Designing a minibinder against a TetR-domain protein

The target is a tetracycline repressor TetR C-terminal domain-containing protein from Streptomycetaceae.

Target sequence: MHRRMTAGPLPADPPGAWQQQLTAFCRTLRTELLRHRDGAKVYGGARFTGTGYAASLEGHLRVMTEAGFTLAQAPRVGGTAYAYTMGFVSEEQGVRPMRDERREGYDIEEWAARLAAHPLAAAAGPEVFTDYDQQVEEGLRMIVAGAEAVYGGPS

Starting binder sequence: HWYHRALIIIAYSRGLTALEEQARNAPSPEAAQRARDGVRDLRQFAEDKGPDLTLEELMAKIRRLLGR

The two are predicted to dock like this:
């Protein structure tokens, strides 16, 4: 039994099936993005010039392939959840640069007043610009369910 | 690749947090200043590497700054 303990900055492998592991990974990613404004700027390592991530990637791919995904499908599922999380956080920080801030122009009552001629759009502000913890979890559940529907076959 | 990027994001944020905690919990003004210098150093290192930053380099840098 391998123990994947790294001192400090790498996430530990979460327990559970692939759905829980992917959701936990994306939750961790969002938490860390929100902690420091400049965190996203350092992810420019798009090139495959190092191998330090390989053991973690191998473990992730093993979990996904044991669950029935092909090697073509597994990166697409993870990549979809990653892209959603990055886009979600980008939008969240556009409204709330830090957790206890709200950027000017995103006051719920001002939003509704600006859009008063369009009642559904006016009412959408409270649904879109609040409860971000709940929203991101719901989106990840949709992605997991979608991956099962598209790739996982009957169940 | 997105997995490499995600790990870099997480490691960087946790490295900054750990150095900031060292500064807050430092046993002396000199130790606090070294930790704050480490925060600046880590940020500059990441900025200088830009798109060429790898997880291996980042982890090694963080470990050195934390005084391992």
């Amino acid at each position: 039994m391998h123990r994947r303990m790294t001192a400090g900055p790498l996430p530990a492998d979460p327990p559970g099936a692939w759905q829980q592991q992917l959701t936990a990974f994306c939750r961790t990613l969002r938490t860390e993005l929100l902690r420091h404004r400049d965190g996203a700027k350092v992810y420019g390592g798009a090139r495959f010039t190092g191998t330090g991530y390989a053991a973690s990637l191998e473990g992730h791919l093993r979990v996904m392939t044991e669950a029935g995904f092909t090697l073509a499908q597994a990166p697409r599922v993870g990549g979809t959840a990653y892209a959603y999380t990055m886009g979600f956080v980008s939008e969240e920080q556009g409204v709330r640069p830090m957790r206890d801030e709200r950027r000017e122009g995103y006051d719920i009552e001002e939003w509704a007043a600006r859009l008063a001629a369009h009642p559904l759009a006016a009412a959408a502000g409270p649904e879109v610009f609040t409860d971000y913890d709940q929203q991101v979890e719901e989106g990840l559940r949709m992605i997991v369910a979608g991956a099962e529907a598209v790739y996982g076959g009957p169940s | 690749h997105w997995y490499h990027r995600a790990l870099i994001i997480i490691a960087y944020s946790r490295g900054l947090t750990a150095l900031e905690e060292q500064a807050r919990n430092a046993p002396s003004p000199e130790a606090a200043q070294r930790a704050r210098d480490g925060v600046r150093d880590l940020r500059q290192f990441a900025e200088d590497k830009g798109p060429d930053l790898t997880l291996e380099e980042l982890m090694a840098k963080i470990r050195r700054l934390l005084g391992r």

Every structure and every effect on binding described here comes from computational prediction, and none has been measured.

1. What happens when the binder's first helix receives Y3→N/R5→Y/R14→Q? Prediction: the mutant is a far poorer predicted binder than the starting design, which remains the parent sequence. Binder Y3 lies against target F25, S56, L57 and H60, whereas the smaller N3 reaches only S56 and L57. Position 5 trades a hydrogen bond to the target's Y43 backbone for packing against A46, R47 and F48. Neutral Q14 hydrogen-bonds to target E32 but cannot reproduce arginine's salt bridge, and the binder shifts. Lost aromatic packing and lost charge are both plausible causes, though their effects cannot be separated here.

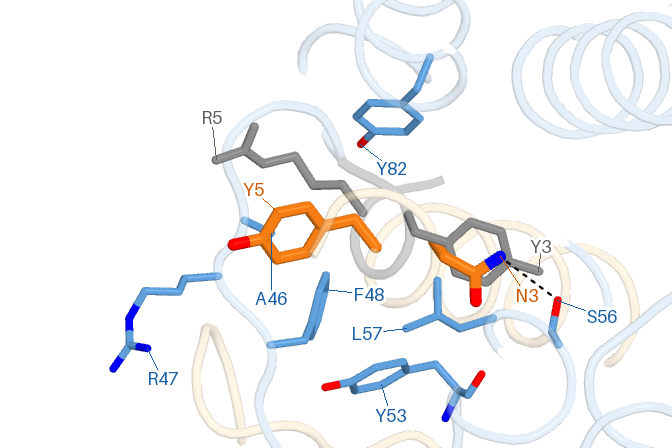
Y3→N/R5→Y near target A46, R47, F48, S56 and L57, with old side chains in gray, new ones in orange and target residues in blue. Only one of the repeated predictions is pictured each time, with dashes for its possible hydrogen bonds; the discussion ignores those that don't recur across predictions.

2. Does removing a negative charge from the first helix with E20→Q make a difference? Prediction: the mutant performs about the same in silico, and the parent sequence is kept. Glutamate and glutamine both only graze target H36, which suggests that this charge contributes little in the present pose.

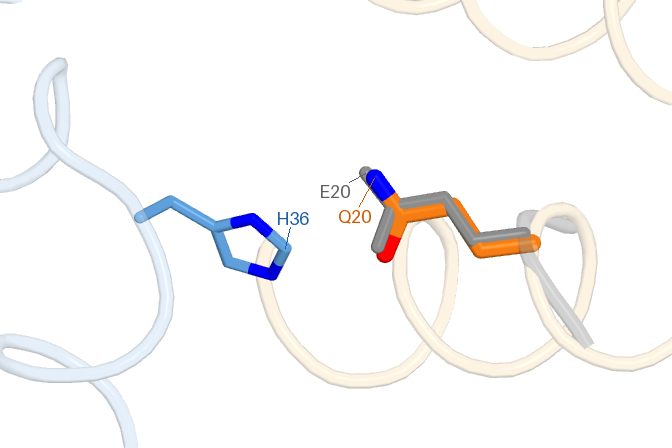
E20→Q beside target H36.

3. How does R14→T fare in the first helix? Prediction: it underperforms badly in silico. Binder R14 forms a salt bridge with target E32, rests against P9 and hydrogen-bonds to the L10 backbone. Threonine keeps only a glancing contact with E32, and the binder settles differently. A short, neutral side chain probably lacks both the reach and the charge that this acidic spot favors.

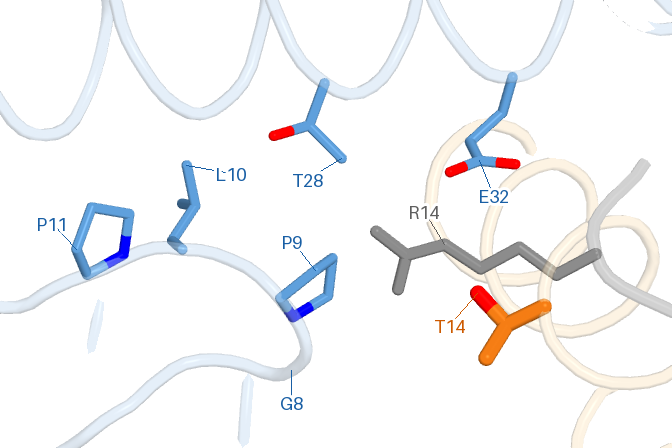
R14→T with target P9, L10, P11, T28 and E32.

4. What about an amide at the same position, R14→N? Prediction: this is a much poorer predicted binder than the parent sequence. The mutant cannot be placed on the target with confidence, so there are no new contacts to interpret. Asparagine is also short and uncharged, making loss of the salt bridge to target E32 a reasonable explanation.

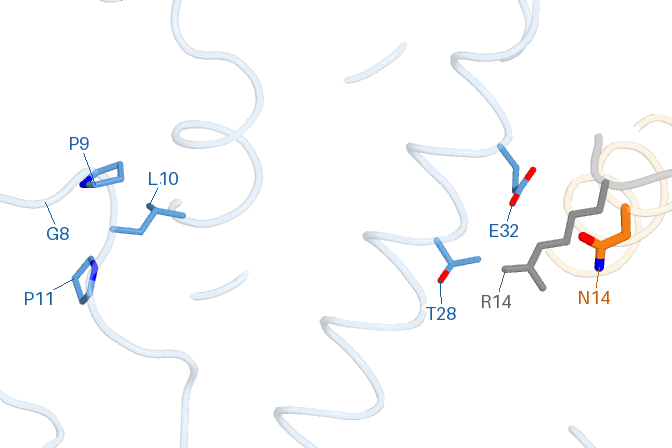
R14→N with target P9, L10, P11, T28 and E32.

5. What follows from adding a side chain to the first helix with G15→V? Prediction: the mutant underperforms by a wide margin in silico. Binder G15 only brushes target P9, and the valine version has no reliable modelled pose. A branched side chain might crowd its surroundings where glycine fits, but the contacts do not establish a cause.

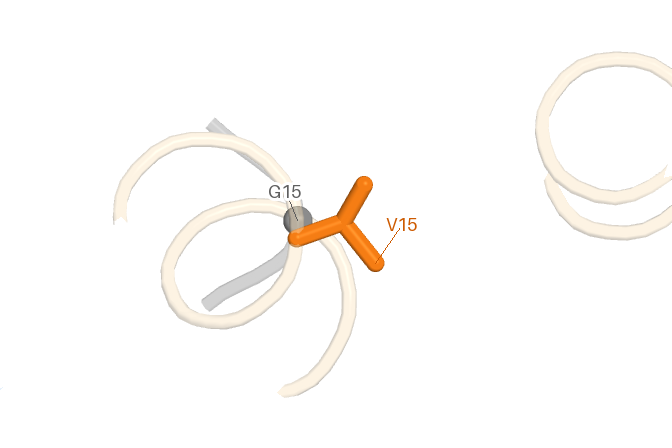
G15→V, with no target residue near enough to be drawn.

6. How does the binder respond to H1→S/K61→E/R63→A, which alters its N-terminus and third helix? Prediction: the mutant is a better predicted binder and becomes the parent sequence. Binder H1 leans on target F48, while S1 has no stable partner. Positions 61 and 63 make no lasting target contact before or after. Binder L7 and I10 also lose their packing in the target's L10–P11 stretch, so the contacts do not explain the gain. The more negative overall charge might matter, but no single substitution can take the credit.

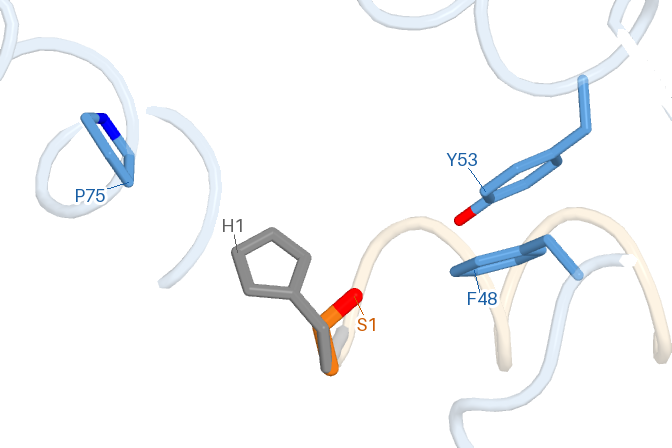
H1→S with target F48, Y53 and P75.

7. What does H4→R do near the start of the first helix? Prediction: it yields a far poorer predicted binder. Binder H4 sits against target G45 and Y53. Arginine reaches F48, T49 and Y53, hydrogen-bonding to Y53 and the F48 backbone. Elsewhere, however, binder R43 loses its salt bridge with target D38, and binder R5 stops packing against target Y43. Accommodating the long, positive side chain may cost more across the interface than it earns locally.

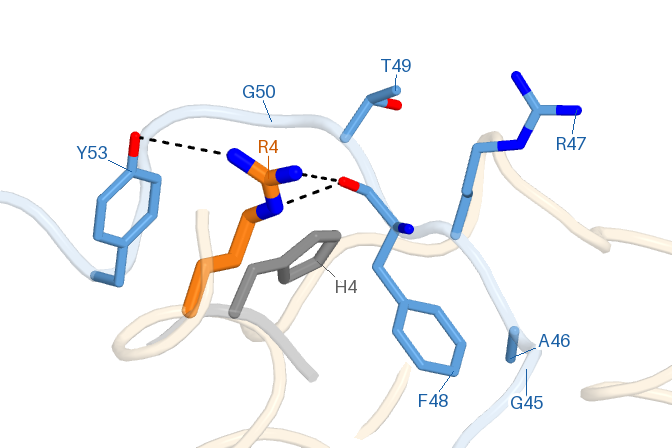
H4→R among target G45, R47, F48, T49 and Y53.

8. What is the effect of shortening an acidic side chain in the third helix with E56→D? Prediction: the mutant outperforms the parent sequence in silico and takes its place. Binder E56 hardly reaches target G50. Aspartate nestles against that glycine and hydrogen-bonds to the backbone of T51 and G52. With one fewer methylene group, the carboxylate seems better placed to accept hydrogen bonds from this target loop, and it has less flexibility to give up.

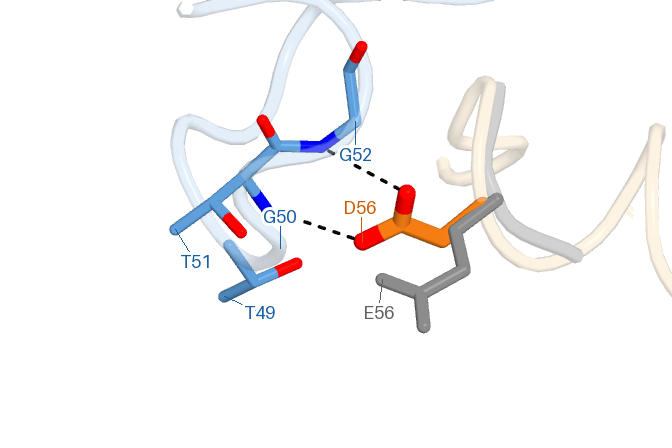
E56→D beside target T49, G50, T51 and G52.

9. How does a charge reversal in the second helix, R43→D, turn out? Prediction: the mutant is a much poorer predicted binder. Binder R43 forms a salt bridge with target D38, whereas aspartate finds no steady partner. The pose moves, and binder Y12 loses both its hydrogen bond and its packing with D38. This acidic target residue probably favors a positive neighbor, whose pairing may also help keep Y12 in place.

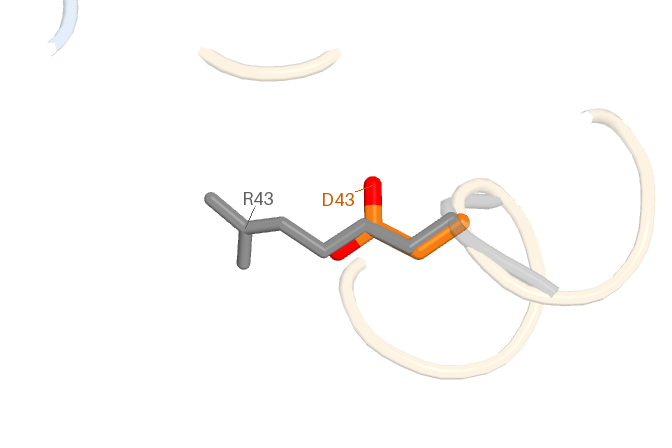
R43→D, with the old binder overlaid on the new pose and no target residue close enough to be drawn.

10. Does exchanging one hydrophobic residue for another, L16→M in the first helix, matter? Prediction: the mutant strongly underperforms in silico. Both side chains lie against target H36, so the local contact does not explain the drop. Farther away, binder Y12 loses its hold on target D38, and binder I8 leaves target G44. Branched leucine may support this arrangement better than flexible methionine does.

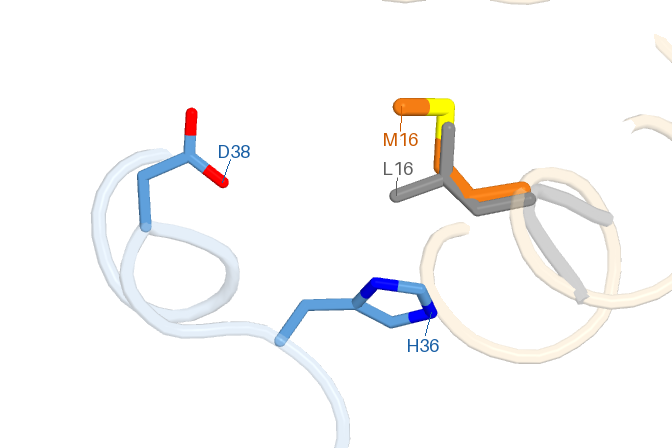
L16→M near target H36 and D38.

11. What comes of L7→M/G50→V/P51→L, in the binder's first helix and the loop before its third? Prediction: the combination is a far poorer predicted binder. Binder L7 fits against target F25 and Y53, while M7 merely skims Y53. Binder position 50 makes only faint contacts either way. L51 touches target G45 but lacks the backbone hydrogen bond that P51 makes with target A46. Binder Y12 again separates from target D38. Replacing glycine and proline could reshape the loop, though that cannot be disentangled from the lost helix packing.

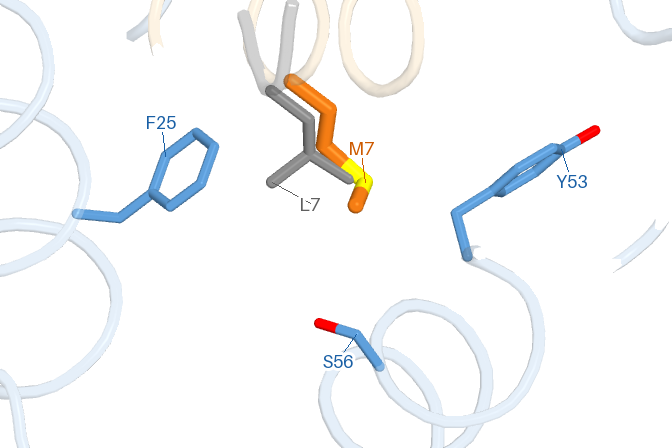
L7→M with target F25, Y53 and S56.

12. How does L53→R fare in that same binder loop? Prediction: it underperforms the parent sequence in silico. The backbone of binder L53 hydrogen-bonds to the backbone of target G45. With arginine, that bond disappears and only light contacts with target A46 and R47 remain, while binder I8 loses target G44. Arginine has the same backbone groups as leucine, so the side chain presumably acts by changing how the loop sits.

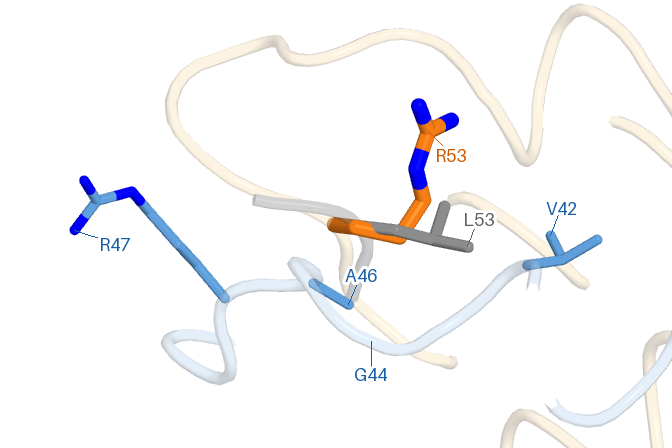
L53→R near target V42, G44, A46 and R47.

13. What happens with S1→M/S13→R/R14→Q, at the N-terminus and along the first helix? Prediction: the result is a much poorer predicted binder. M1 gains packing against target F48 and L57. Binder S13, however, has hydrogen bonds with target E32 and H36, which R13 gives up, instead lying against both and bonding to the G39 backbone. Q14 replaces the salt bridge to E32 with a hydrogen bond, and binder Y12 loses target D38 and G39. Disruption of this polar cluster is a likely cause, although no substitution is isolated.

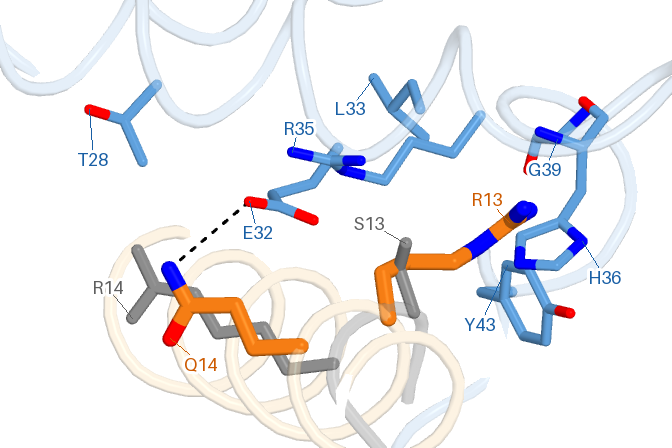
S13→R/R14→Q with target E32, L33, R35, H36 and G39.

14. Where does D52→G/L55→I/D56→H, spanning the loop and third helix, leave the binder? Prediction: it underperforms heavily in silico. Binder D52 touches and hydrogen-bonds to target R47, whereas glycine only brushes T49. I55 preserves the contact with target Y53 and adds target G52, but H56 keeps none of aspartate's contacts with the target's G50–G52 stretch. Binder I8 and Y12 lose contacts too. Removing both aspartates may loosen the grip on this target loop, though each substitution's share is unknown.

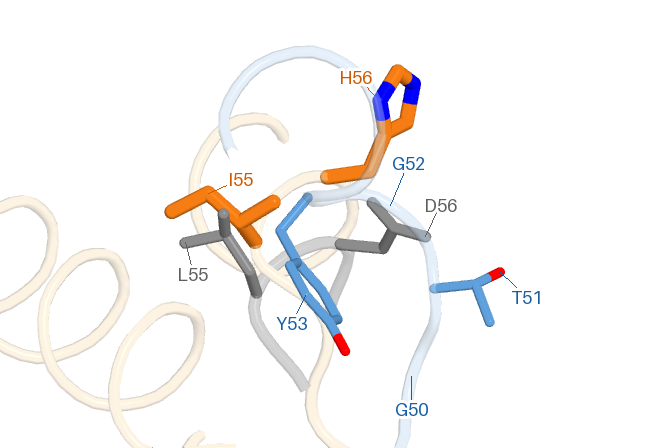
L55→I/D56→H beside target G50, T51, G52 and Y53.

15. What does an acidic residue early in the first helix, H4→E, do? Prediction: the mutant is a better predicted binder and is carried forward as the parent sequence. Glutamate rests against target G45 and Y53, just as histidine does. The differences lie elsewhere: binder D52 gains a salt bridge with target R47, binder S13 packs against target H36, and binder T54 replaces D56 against target G50. Given the opposite result with arginine at position 4, negative charge may suit the neighborhood of target R47, although E4 itself forms no salt bridge.

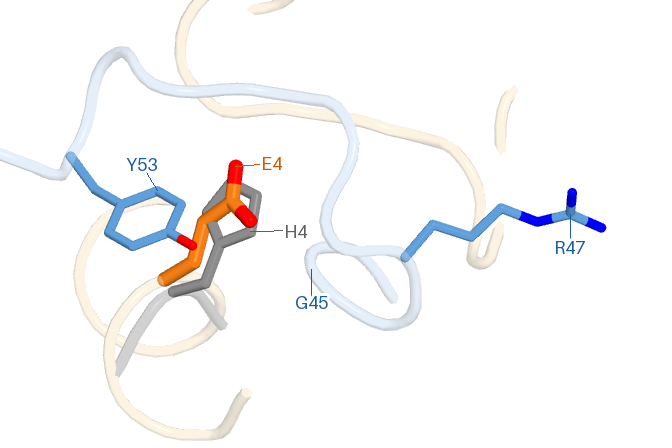
H4→E with target G45, R47 and Y53.

16. How does a swap of aromatic rings in the first helix, W2→Y, play out? Prediction: the mutant greatly underperforms in silico. Both rings lie against target G78, G79 and Y82, and tyrosine adds hydrogen bonds to the P75 and G79 backbone. Yet binder S1 and E4 lose target G45, and binder R5 loses its bond to the target's A40 backbone. Glycines leave room on a helix surface, and the broader tryptophan ring may fill it in a way that better positions the binder's N-terminal end.

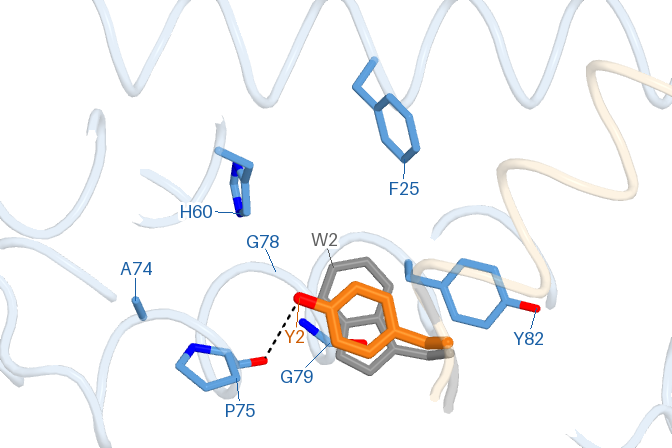
W2→Y among target P75, G78, G79 and Y82.

17. What results from T17→Y, farther along the first helix? Prediction: this mutant is a far poorer predicted binder. Binder T17 makes only slight contact with target R35 and H36. Tyrosine packs against R35, but the binder shifts, and its S1, E4 and R5 lose contacts with target G45 and A40. Extra bulk here may lever the distant end of the helix out of position.

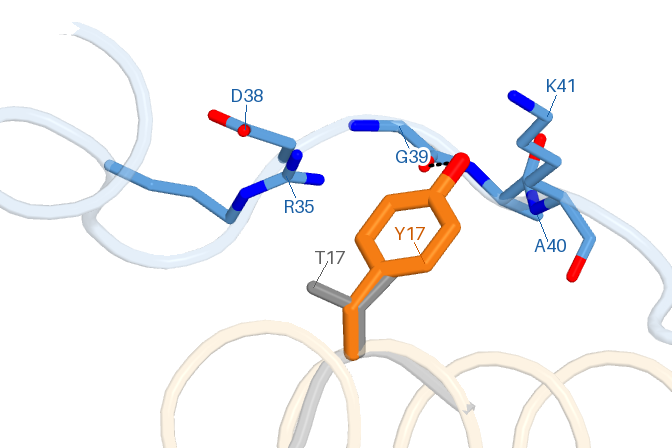
T17→Y near target R35, D38, G39, A40 and K41, with the old binder overlaid on the new pose.

18. How does the small polar substitution R14→S affect the current parent sequence? Prediction: the mutant underperforms severely in silico. The salt bridge with target E32 gives way to a marginal contact, and binder S1, E4 and R5 again lose contacts with target G45 and A40. As with threonine and asparagine, hydrogen-bonding ability appears unable to replace arginine's length and charge.

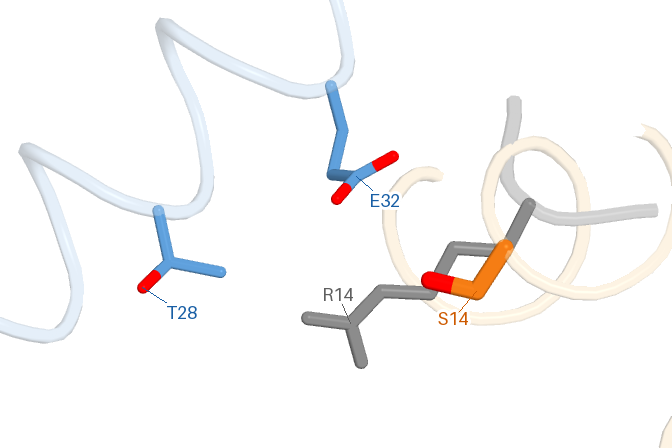
R14→S beside target T28 and E32.

The best design overall is mutant 15, which carries H1→S/H4→E/E56→D/K61→E/R63→A. It is a far better predicted binder than the starting design, and its interface is modelled with confidence.

Final binder sequence: SWYERALIIIAYSRGLTALEEQARNAPSPEAAQRARDGVRDLRQFAEDKGPDLTLDELMAEIARLLGR

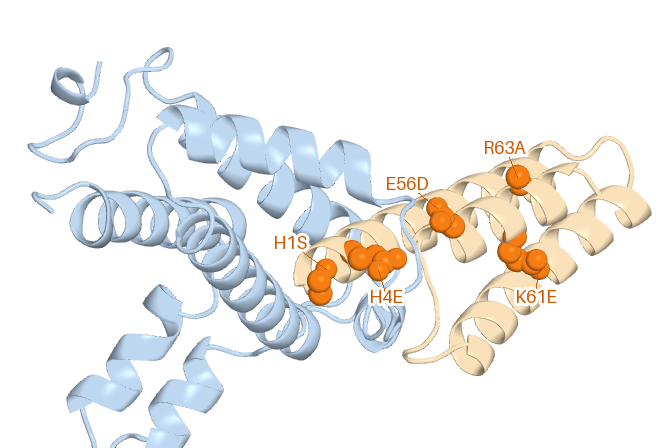
The whole final complex, with the target in pale blue, the binder in pale orange and side chains that differ from the start as orange spheres.

The predictions favor a binder whose first helix carries most of the interface. At one end, tryptophan at position 2 covers target G78, G79 and Y82, while Y3 meets target S56, L57 and H60. Binder A6, L7, I9 and I10 form a hydrophobic face against target F25, L29, L33, Y53 and M86. Support for Y3 and this face comes from modelled contacts and, for Y3 and L7, combined substitutions, so their individual requirements are less certain.

Along the polar part of the site, the predictions favor arginine at binder positions 14 and 43, paired with target E32 and D38 respectively. Small, polar S13 bonds to target E32 and H36, and leucine is preferred to methionine at binder position 16. The hydrogen bond from binder Y12 to target D38 disappears in several much poorer predicted binders and seems worth preserving.

Facing the target's G45–Y53 stretch, the favored residues are acidic: glutamate at binder position 4 and aspartate at 56, with D52 paired to target R47. Binder P51 and L53 add backbone hydrogen bonds there. The predictions argue against short neutral residues at binder position 14, an acid at 43, arginine at 4 or 53, valine at 15, and tyrosine at 2 or 17. They also favor judging each substitution across the whole interface, because a new local contact can come with losses far away.